# Mutating a minibinder against the chaperone SpaK

The target is the type III secretion system chaperone SpaK from Pararobbsia.

Target sequence: MHVDVVALLEEGLRMVGRESLISPGLEAHSTIALDFNDSASIMIDQIDGDIWFSATLEITDERWESAALAILECVSEQSEYIASRAPSIFKRPGLVDLYALVSENFLGDAEAFLSALEGFQARVHQLFEVIA

Starting binder sequence: MSREEREARALARFIKALKRLKELIKEGKSWREILKALLEDAKDEFDIAGLAGLLRIAKEGLVDPDDDEIDEELIENFKRDFRRAQ

Structure prediction before any mutation:
């Protein structure tokens, strides 16, 4: 199925009055970045027909050592919009990456897509607070 | 080392972690004890990703500790995530 991720995003954000997050000239072939002032930016990518949400958060190695259990508990919580039921987490020096393949069930209309995006943003915010 | 070789090695470690998860469940360990034990064995970012997935299925009760077979969906999810992160 071909998905017009830009159309879904624009329509969804308009439905909830968050149009200010929409950048003029959004293009489906490039990464879409949504900036949340009090949390990490969320990236939306379309790769080989798949729609991915991702985020990258800064974390010191010292903080990782003290918070790894809480971090892993946070990311292991089930999310219906993720095809694998929970986001993937990858720890790198100074960073953690979160990736979520969006379930096709949430790509059928803008309301469903916005619900998935809000769910991912909430998880990223929760993780941001655990890391802080 | 090639992408295929790194994937195969990471998958082998994921499978070992799943087997260890089943052993810890049989021993009656709590989820925090299981997570702590598996985290001690993690070597790289792909082991951390695998562990998060295993913790989720364990918390949902989707792991039969007496079943020696490995769910093909778990393997496919692991491979997909590995390839996305490359």
């Amino acid at each position: 199925m071909h998905v017009d991720v830009v159309a879904l995003l624009e329509e969804g954000l308009r439905m909830v009055g968050r149009e200010s997050l929409i950048s003029p000239g959004l293009e489906a072939h490039s990464t879409i970045a949504l900036d949340f002032n009090d949390s990490a930016s969320i990236m939306i990518d379309q790769i080989d027909g798949d729609i991915w949400f991702s985020a990258t958060l800064e974390i010191t190695d010292e903080r990782w050592e003290s918070a790894a259990l809480a971090i892993l508990e946070c990311v292991s919580e089930q999310s219906e919009y993720i095809a694998s039921r929970a986001p993937s987490i990858f720890k790198r020096p100074g960073l953690v990456d979160l990736y979520a393949l969006v379930s096709e069930n949430f790509l059928g209309d803008a309301e469903a897509f916005l619900s998935a995006l809000e769910g991912f943003q909430a998880r990223v915010h929760q993780l941001f607070e655990v890391i802080a | 080392m090639s992408r295929e070789e790194r994937e195969a090695r990471a998958l082998a470690r994921f499978i070992k972690a799943l087997k260890r998860l089943k052993e810890l469940i049989k021993e009656g360990k709590s989820w925090r004890e299981i997570l702590k034990a598996l985290l001690e064995d993690a070597k790289d970012e792909f082991d951390i990703a695998g562990l998060a997935g295993l913790l989720r299925i364990a918390k949902e009760g989707l792991v039969d500790p007496d079943d020696d077979e490995i769910d093909e969906e778990l393997i496919e999810n692991f491979k997909r995530d590995f390839r996305r992160a490359q």

All structures and effects described here are computed predictions that have not been checked by experiment.

## Step 1: Ile48Leu+Ala52Glu

Ile48Leu+Ala52Glu, both in binder helix 3, greatly reduces predicted binding and is dropped. Originally, Ile48 rests against target Trp64, and Ala52 grazes target Leu72, Val75, Ser76 and Ile89. The variant cannot be placed reliably, but a charged glutamate plausibly fits poorly in that largely nonpolar space.

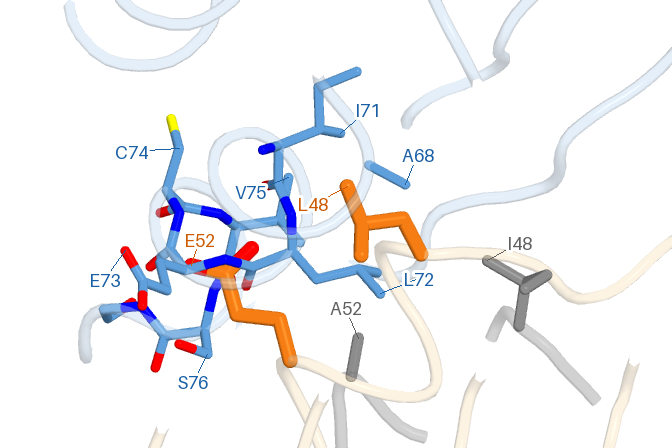
Ile48Leu+Ala52Glu overlaid on the earlier pose near target Leu72, Val75 and Ser76, with old side chains gray, new ones orange and target residues blue. Only one of the repeated predictions is pictured each time, with dashes for its possible hydrogen bonds; the discussion ignores those that don't recur across predictions.

## Step 2: Lys59Leu+Asp81Trp

Lys59Leu+Asp81Trp is computed to be strongly unfavorable and is not kept. Lys59 in helix 3 hydrogen-bonds to target Ser76, and Asp81 in helix 4 to target Ser88. Giving up these polar contacts for hydrophobic bulk may be the cost, although the modelled complex is too uncertain to tell.

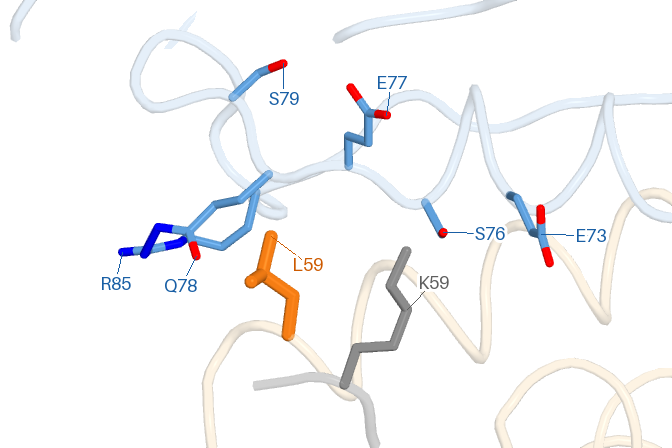
Lys59Leu overlaid on the earlier pose near target Ser76 and Glu77.

## Step 3: Ile48Leu+Leu55Phe

With Ile48Leu+Leu55Phe, predicted binding is essentially unchanged, so the starting design stays. Leu48 meets target Trp64 as isoleucine does. Phe55, also in helix 3, keeps the contact with target Leu72 but leaves target Ser76, which also loses its hydrogen bond from binder Lys59.

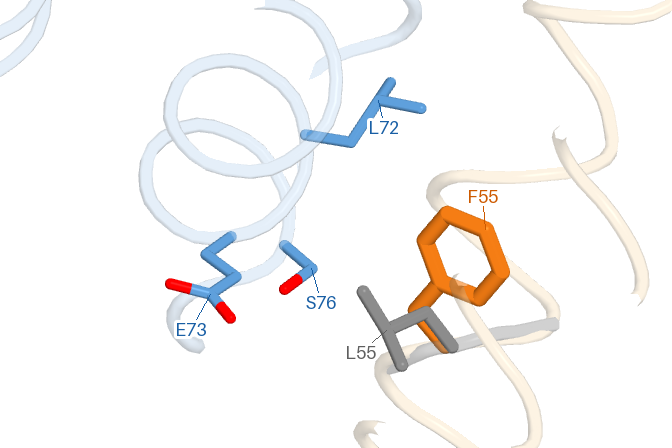
Leu55Phe beside target Leu72, Glu73 and Ser76.

## Step 4: Leu35Met+Ala85Asp

Leu35Met+Ala85Asp sharply reduces predicted binding and is discarded. Leu35 in helix 2 lies against target Leu69 and Leu72, and Ala85 in helix 4 against target Phe90. No dependable arrangement emerges for the variant. A charge beside the aromatic ring or a poorer fit to the leucines could be responsible.

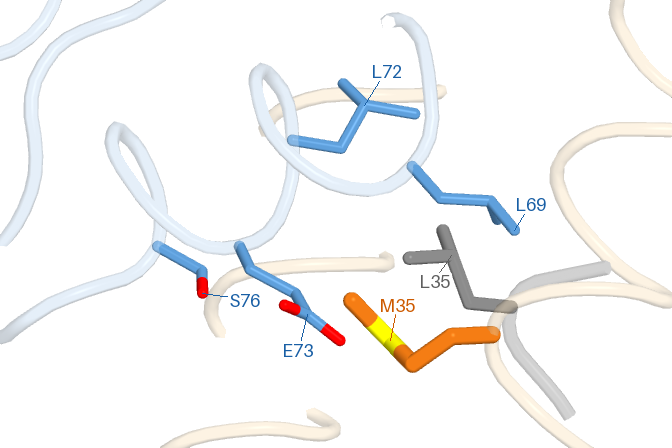
Leu35Met overlaid on the earlier pose near target Leu69 and Leu72.

## Step 5: Ile48Leu+Ala49Val

Ile48Leu+Ala49Val greatly improves predicted binding and becomes the best design so far. Leu48 stays on target Trp64. Ala49 has a backbone hydrogen bond with target Ile89 and touches Phe90, whereas Val49 only brushes target Ser88 and Ile89, so the local contacts do not explain the gain.

In helix 2, binder Leu39 now reaches target Ala68 and Leu69, and binder Leu35 reaches target Glu73, suggesting that the binder settles differently. The credit belongs to the pair, since neither mutation is tested alone.

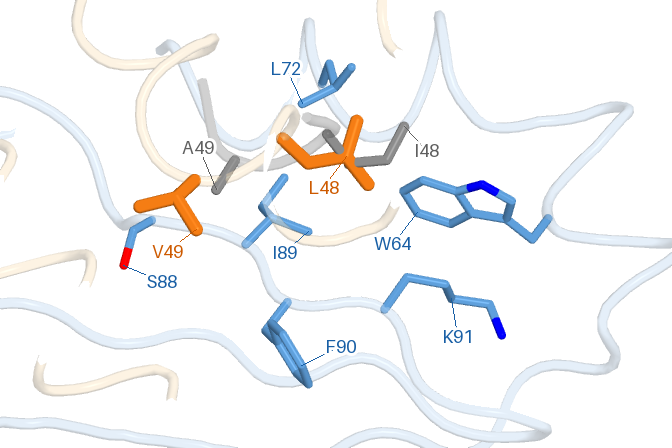
Ile48Leu+Ala49Val among target Trp64, Ser88, Ile89 and Phe90.

## Step 6: Glu60Lys

Glu60Lys in helix 3 is computed to be highly unfavorable, and glutamate is retained. Glu60 forms a salt bridge with target Arg85, while lysine finds no lasting partner. Binder Arg56 also ends up with its positive charge near that arginine. This patch probably benefits from an acidic counterpart.

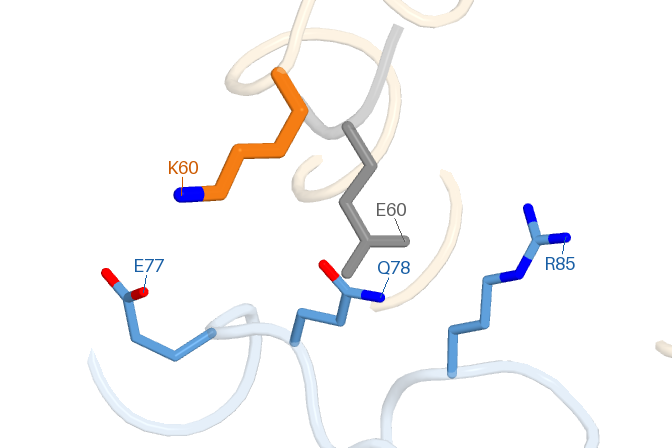
Glu60Lys with target Glu77, Gln78 and Arg85.

## Step 7: Leu48Ile+Ile57Ala

Leu48Ile+Ile57Ala reduces predicted binding and is set aside. The restored Ile48 touches target Ile89 as well as Trp64, but shortening Ile57 in helix 3 removes its contact with target Arg85. Binder Arg80 also loses a salt bridge to target Asp50. Either mutation could account for the decline.

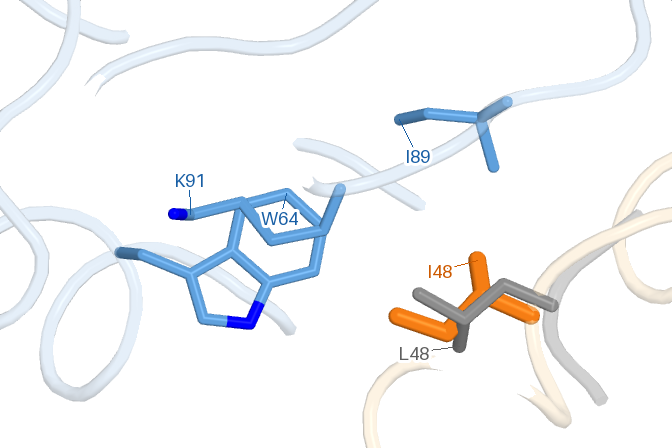
Leu48Ile next to target Trp64, Ile89 and Lys91.

## Step 8: Arg56Lys

After Arg56Lys, predicted binding is much reduced, and the mutation is dropped. Arg56 in helix 3 hydrogen-bonds to the backbone of target Ser76 and lies along Glu77, Gln78 and Arg85. Lysine touches only target Ala86, and the bridge from binder Glu60 to target Arg85 disappears. That loss may matter more than preserving the charge at position 56.

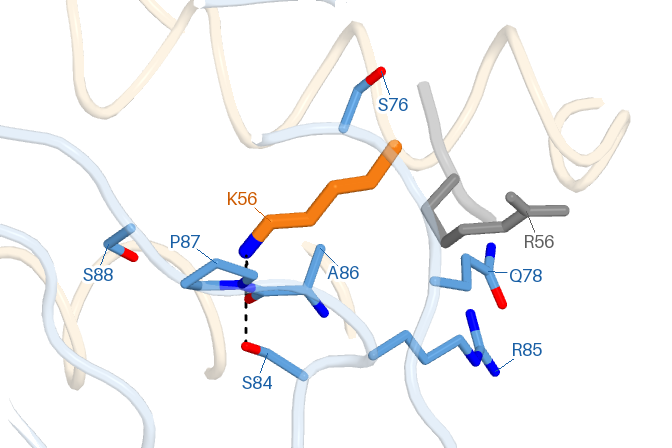
Arg56Lys near target Ser76, Arg85 and Ala86.

## Step 9: Leu39Met+Leu48Glu

Leu39Met+Leu48Glu is computed to be very unfavorable and is not adopted. Met39 keeps target Ala68 and Leu72 but loses Leu69, and Glu48 leaves target Trp64 for Lys91. Both mutations give up hydrophobic contact, for which a nearby opposite charge apparently cannot compensate.

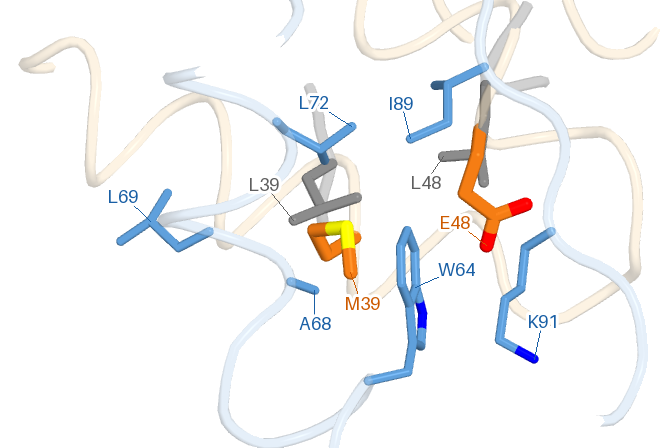
Leu39Met+Leu48Glu with target Trp64, Leu69, Leu72 and Lys91.

## Step 10: Arg32Glu+Val49Asn

Arg32Glu+Val49Asn brings a large reduction in predicted binding and is discarded. Arg32 in helix 2 touches target Leu69 and forms a salt bridge with Glu73; glutamate holds neither, possibly through repulsion. Asn49 engages more than valine does, hydrogen-bonding to target Ser88 and, backbone to backbone, Ile89. It also meets target Phe90, but binder Glu45 and Phe46 lose that ring. Added hydrogen bonds need not improve the whole interface.

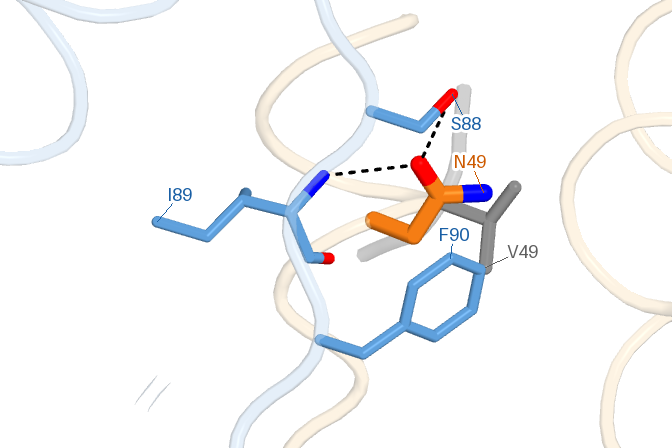
Val49Asn beside target Ser88, Ile89 and Phe90.

## Step 11: Leu35Ala+Glu45Ile

With Leu35Ala+Glu45Ile, predicted binding is strongly reduced, so neither is kept. Leu35 spans target Leu69, Leu72 and Glu73, whereas alanine scarcely reaches Leu69. Ile45 in helix 3 retains the contact with target Phe90 and adds Lys91. The missing leucine bulk is a likely cause, though it is not isolated.

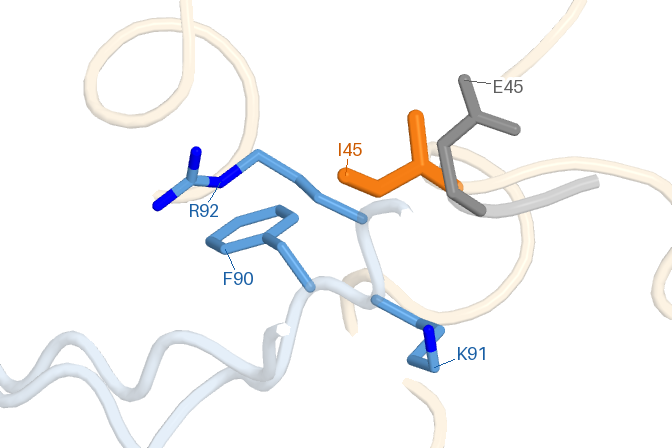
Glu45Ile near target Phe90, Lys91 and Arg92.

## Step 12: Arg56Ala

Arg56Ala improves predicted binding and joins Leu48 and Val49 in the best design so far. Alanine gives up the hydrogen bond to target Ser76 and touches only Arg85. Its binder neighbors fill in: Leu55 meets target Ser76, and Glu60 meets target Gln78. Unlike lysine in step 8, alanine preserves the bridge from Glu60 to target Arg85, perhaps by removing bulk and positive charge beside it.

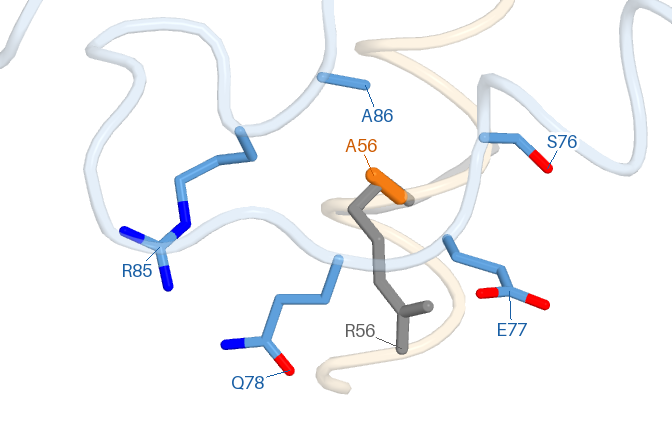
Arg56Ala with target Ser76, Gln78 and Arg85.

## Step 13: Val49Thr+Ala56Trp

Val49Thr+Ala56Trp is computed to be strongly unfavorable and is dropped. Position 49 trades a backbone hydrogen bond to target Ser88 for contact with Phe90. Trp56 extends beyond target Arg85 to Ser76 and Gln78, while binder Leu55 and Ile57 lose their contacts on this patch. The large ring may crowd them out, though threonine could contribute.

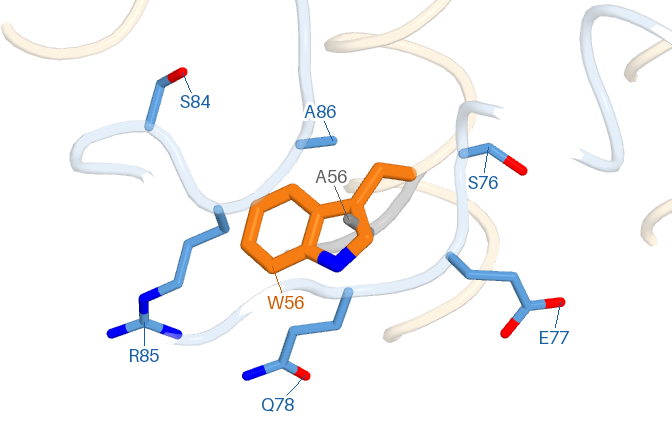
Ala56Trp among target Ser76, Gln78 and Arg85.

## Step 14: Leu39Ile

Leu39Ile leaves predicted binding about unchanged, and leucine stays. Isoleucine loses target Ala68 but still covers Leu69 and Leu72, which may be what this position mainly needs. The bridge from binder Arg80 to target Asp50 also goes, so it appears dispensable here.

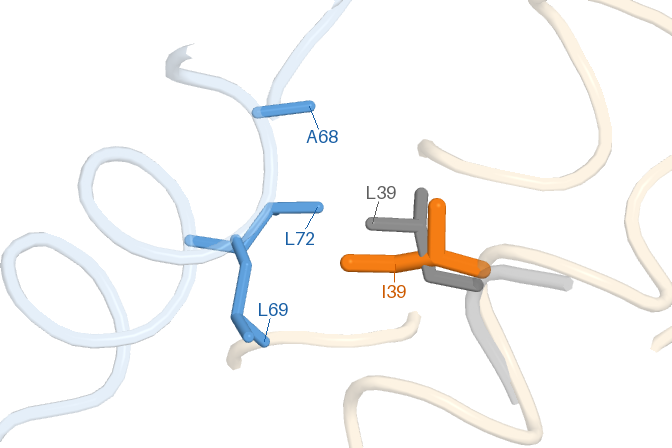
Leu39Ile beside target Ala68, Leu69 and Leu72.

## Step 15: Asp81Leu+Arg84Ile

Asp81Leu+Arg84Ile, both in helix 4, greatly reduces predicted binding and is not kept. Leu81 touches target Trp52 and Ser88 but lacks aspartate's hydrogen bonds to Ser84 and Ser88. Ile84 remains against target Ile47, Trp52 and Tyr99 without arginine's salt bridge to Asp45. Nonpolar contact seems unable to replace these polar links together.

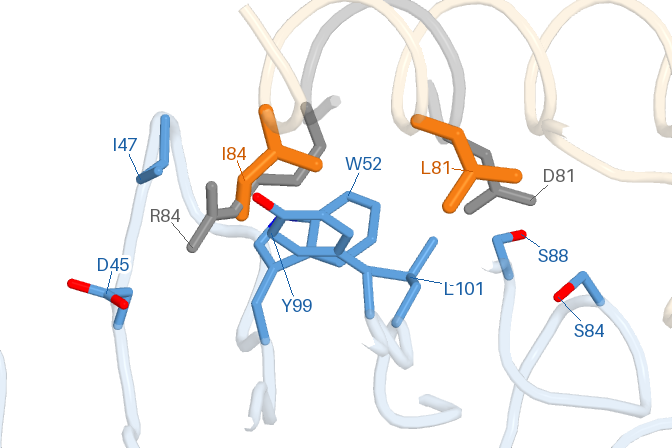
Asp81Leu+Arg84Ile with target Asp45, Trp52, Ser84 and Ser88.

## Step 16: Arg32Glu+Lys59Phe

Arg32Glu+Lys59Phe is computed to be unfavorable and is set aside. Neither new side chain holds a stable contact, so the salt bridge to target Glu73 and the hydrogen bond to target Ser76 are lost. The latter also vanishes in step 3 without net cost, which points tentatively to the charge reversal.

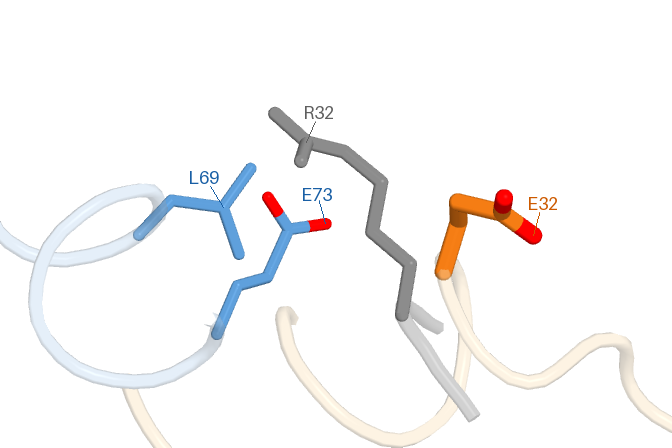
Arg32Glu near target Leu69 and Glu73.

## Step 17: Ile57Ala+Arg84Leu

With Ile57Ala+Arg84Leu, predicted binding is roughly unchanged, and the best design so far stands. Ala57 only skims target Arg85, but binder Leu62 now contacts it, perhaps compensating. Leu84 keeps target Trp52 and Tyr99 while losing Ile47 and the bridge to Asp45. That bridge thus seems optional, making Asp81Leu the likelier cause of the decline in step 15.

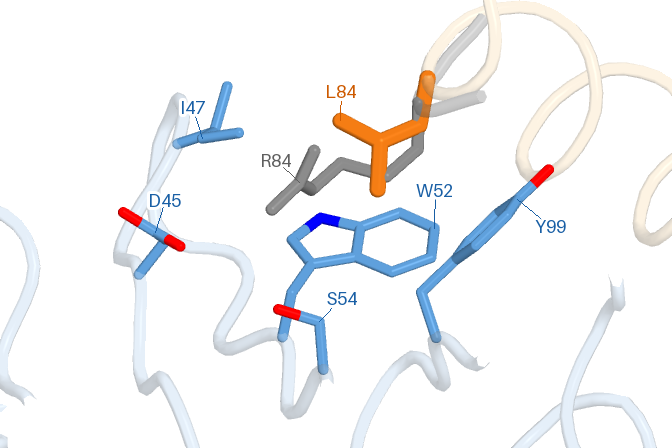
Arg84Leu with target Asp45, Trp52 and Tyr99.

## Step 18: Arg32Asn+Arg84Glu

Arg32Asn+Arg84Glu sharply reduces predicted binding and is discarded. Asn32 hardly reaches target Glu73 and cannot form arginine's salt bridge. Glu84 keeps target Trp52 and Tyr99, as leucine does, but brings negative charge to a site that previously paired with target Asp45. Both changes plausibly worsen the charge match.

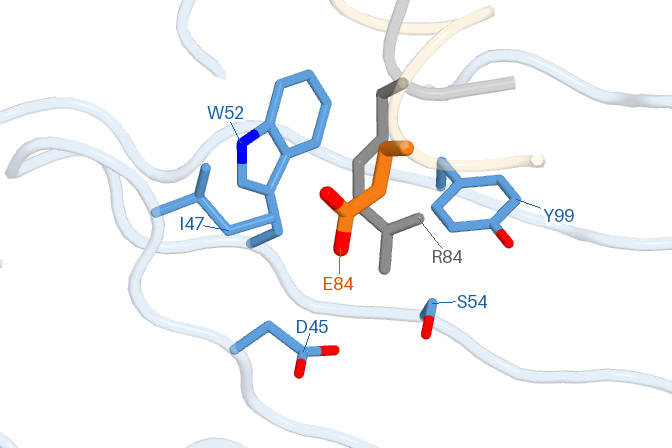
Arg84Glu with target Asp45, Trp52 and Tyr99.

## The best design overall

The design from step 12 carries Ile48Leu+Ala49Val+Arg56Ala. Its predicted binding is greatly improved over the start, and its interface is modelled with confidence.

Final sequence: MSREEREARALARFIKALKRLKELIKEGKSWREILKALLEDAKDEFDLVGLAGLLAIAKEGLVDPDDDEIDEELIENFKRDFRRAQ

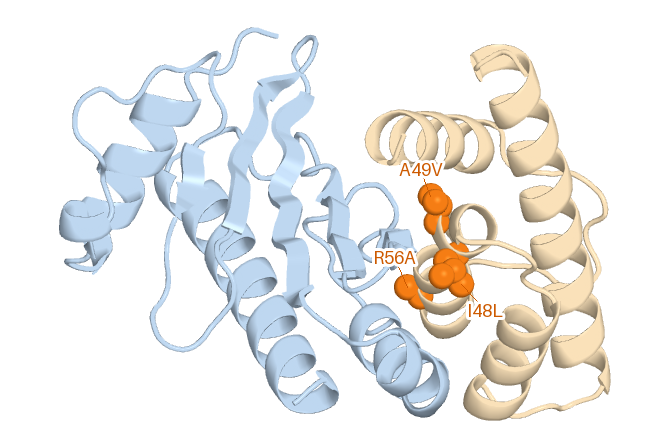
The final complex, with the target pale blue, the binder pale orange and the side chains from Ile48Leu+Ala49Val+Arg56Ala as orange spheres.

## What SpaK wants from a binder

The predictions favor substantial aliphatic side chains at binder positions 35 and 39, facing target Leu69 and Leu72, with isoleucine tolerated at 39. They favor binder Leu48 against target Trp64, paired with Val49 near target Ser88, and a small alanine at position 56.

Among polar contacts, the clearest preference is for binder Glu60 opposite target Arg85. Paired mutations also support binder Arg32 opposite target Glu73, and binder Asp81 bonded to target Ser84 and Ser88. Position 84, over target Trp52 and Tyr99, appears to accept arginine or leucine.

The predictions argue against lysine at binder positions 56 and 60. Less certainly, because these mutations come in pairs, they disfavor acids at 32, 48, 52, 84 and 85, polar replacements at 49, alanine or methionine at 35, tryptophan at 56 and hydrophobic replacements at 81.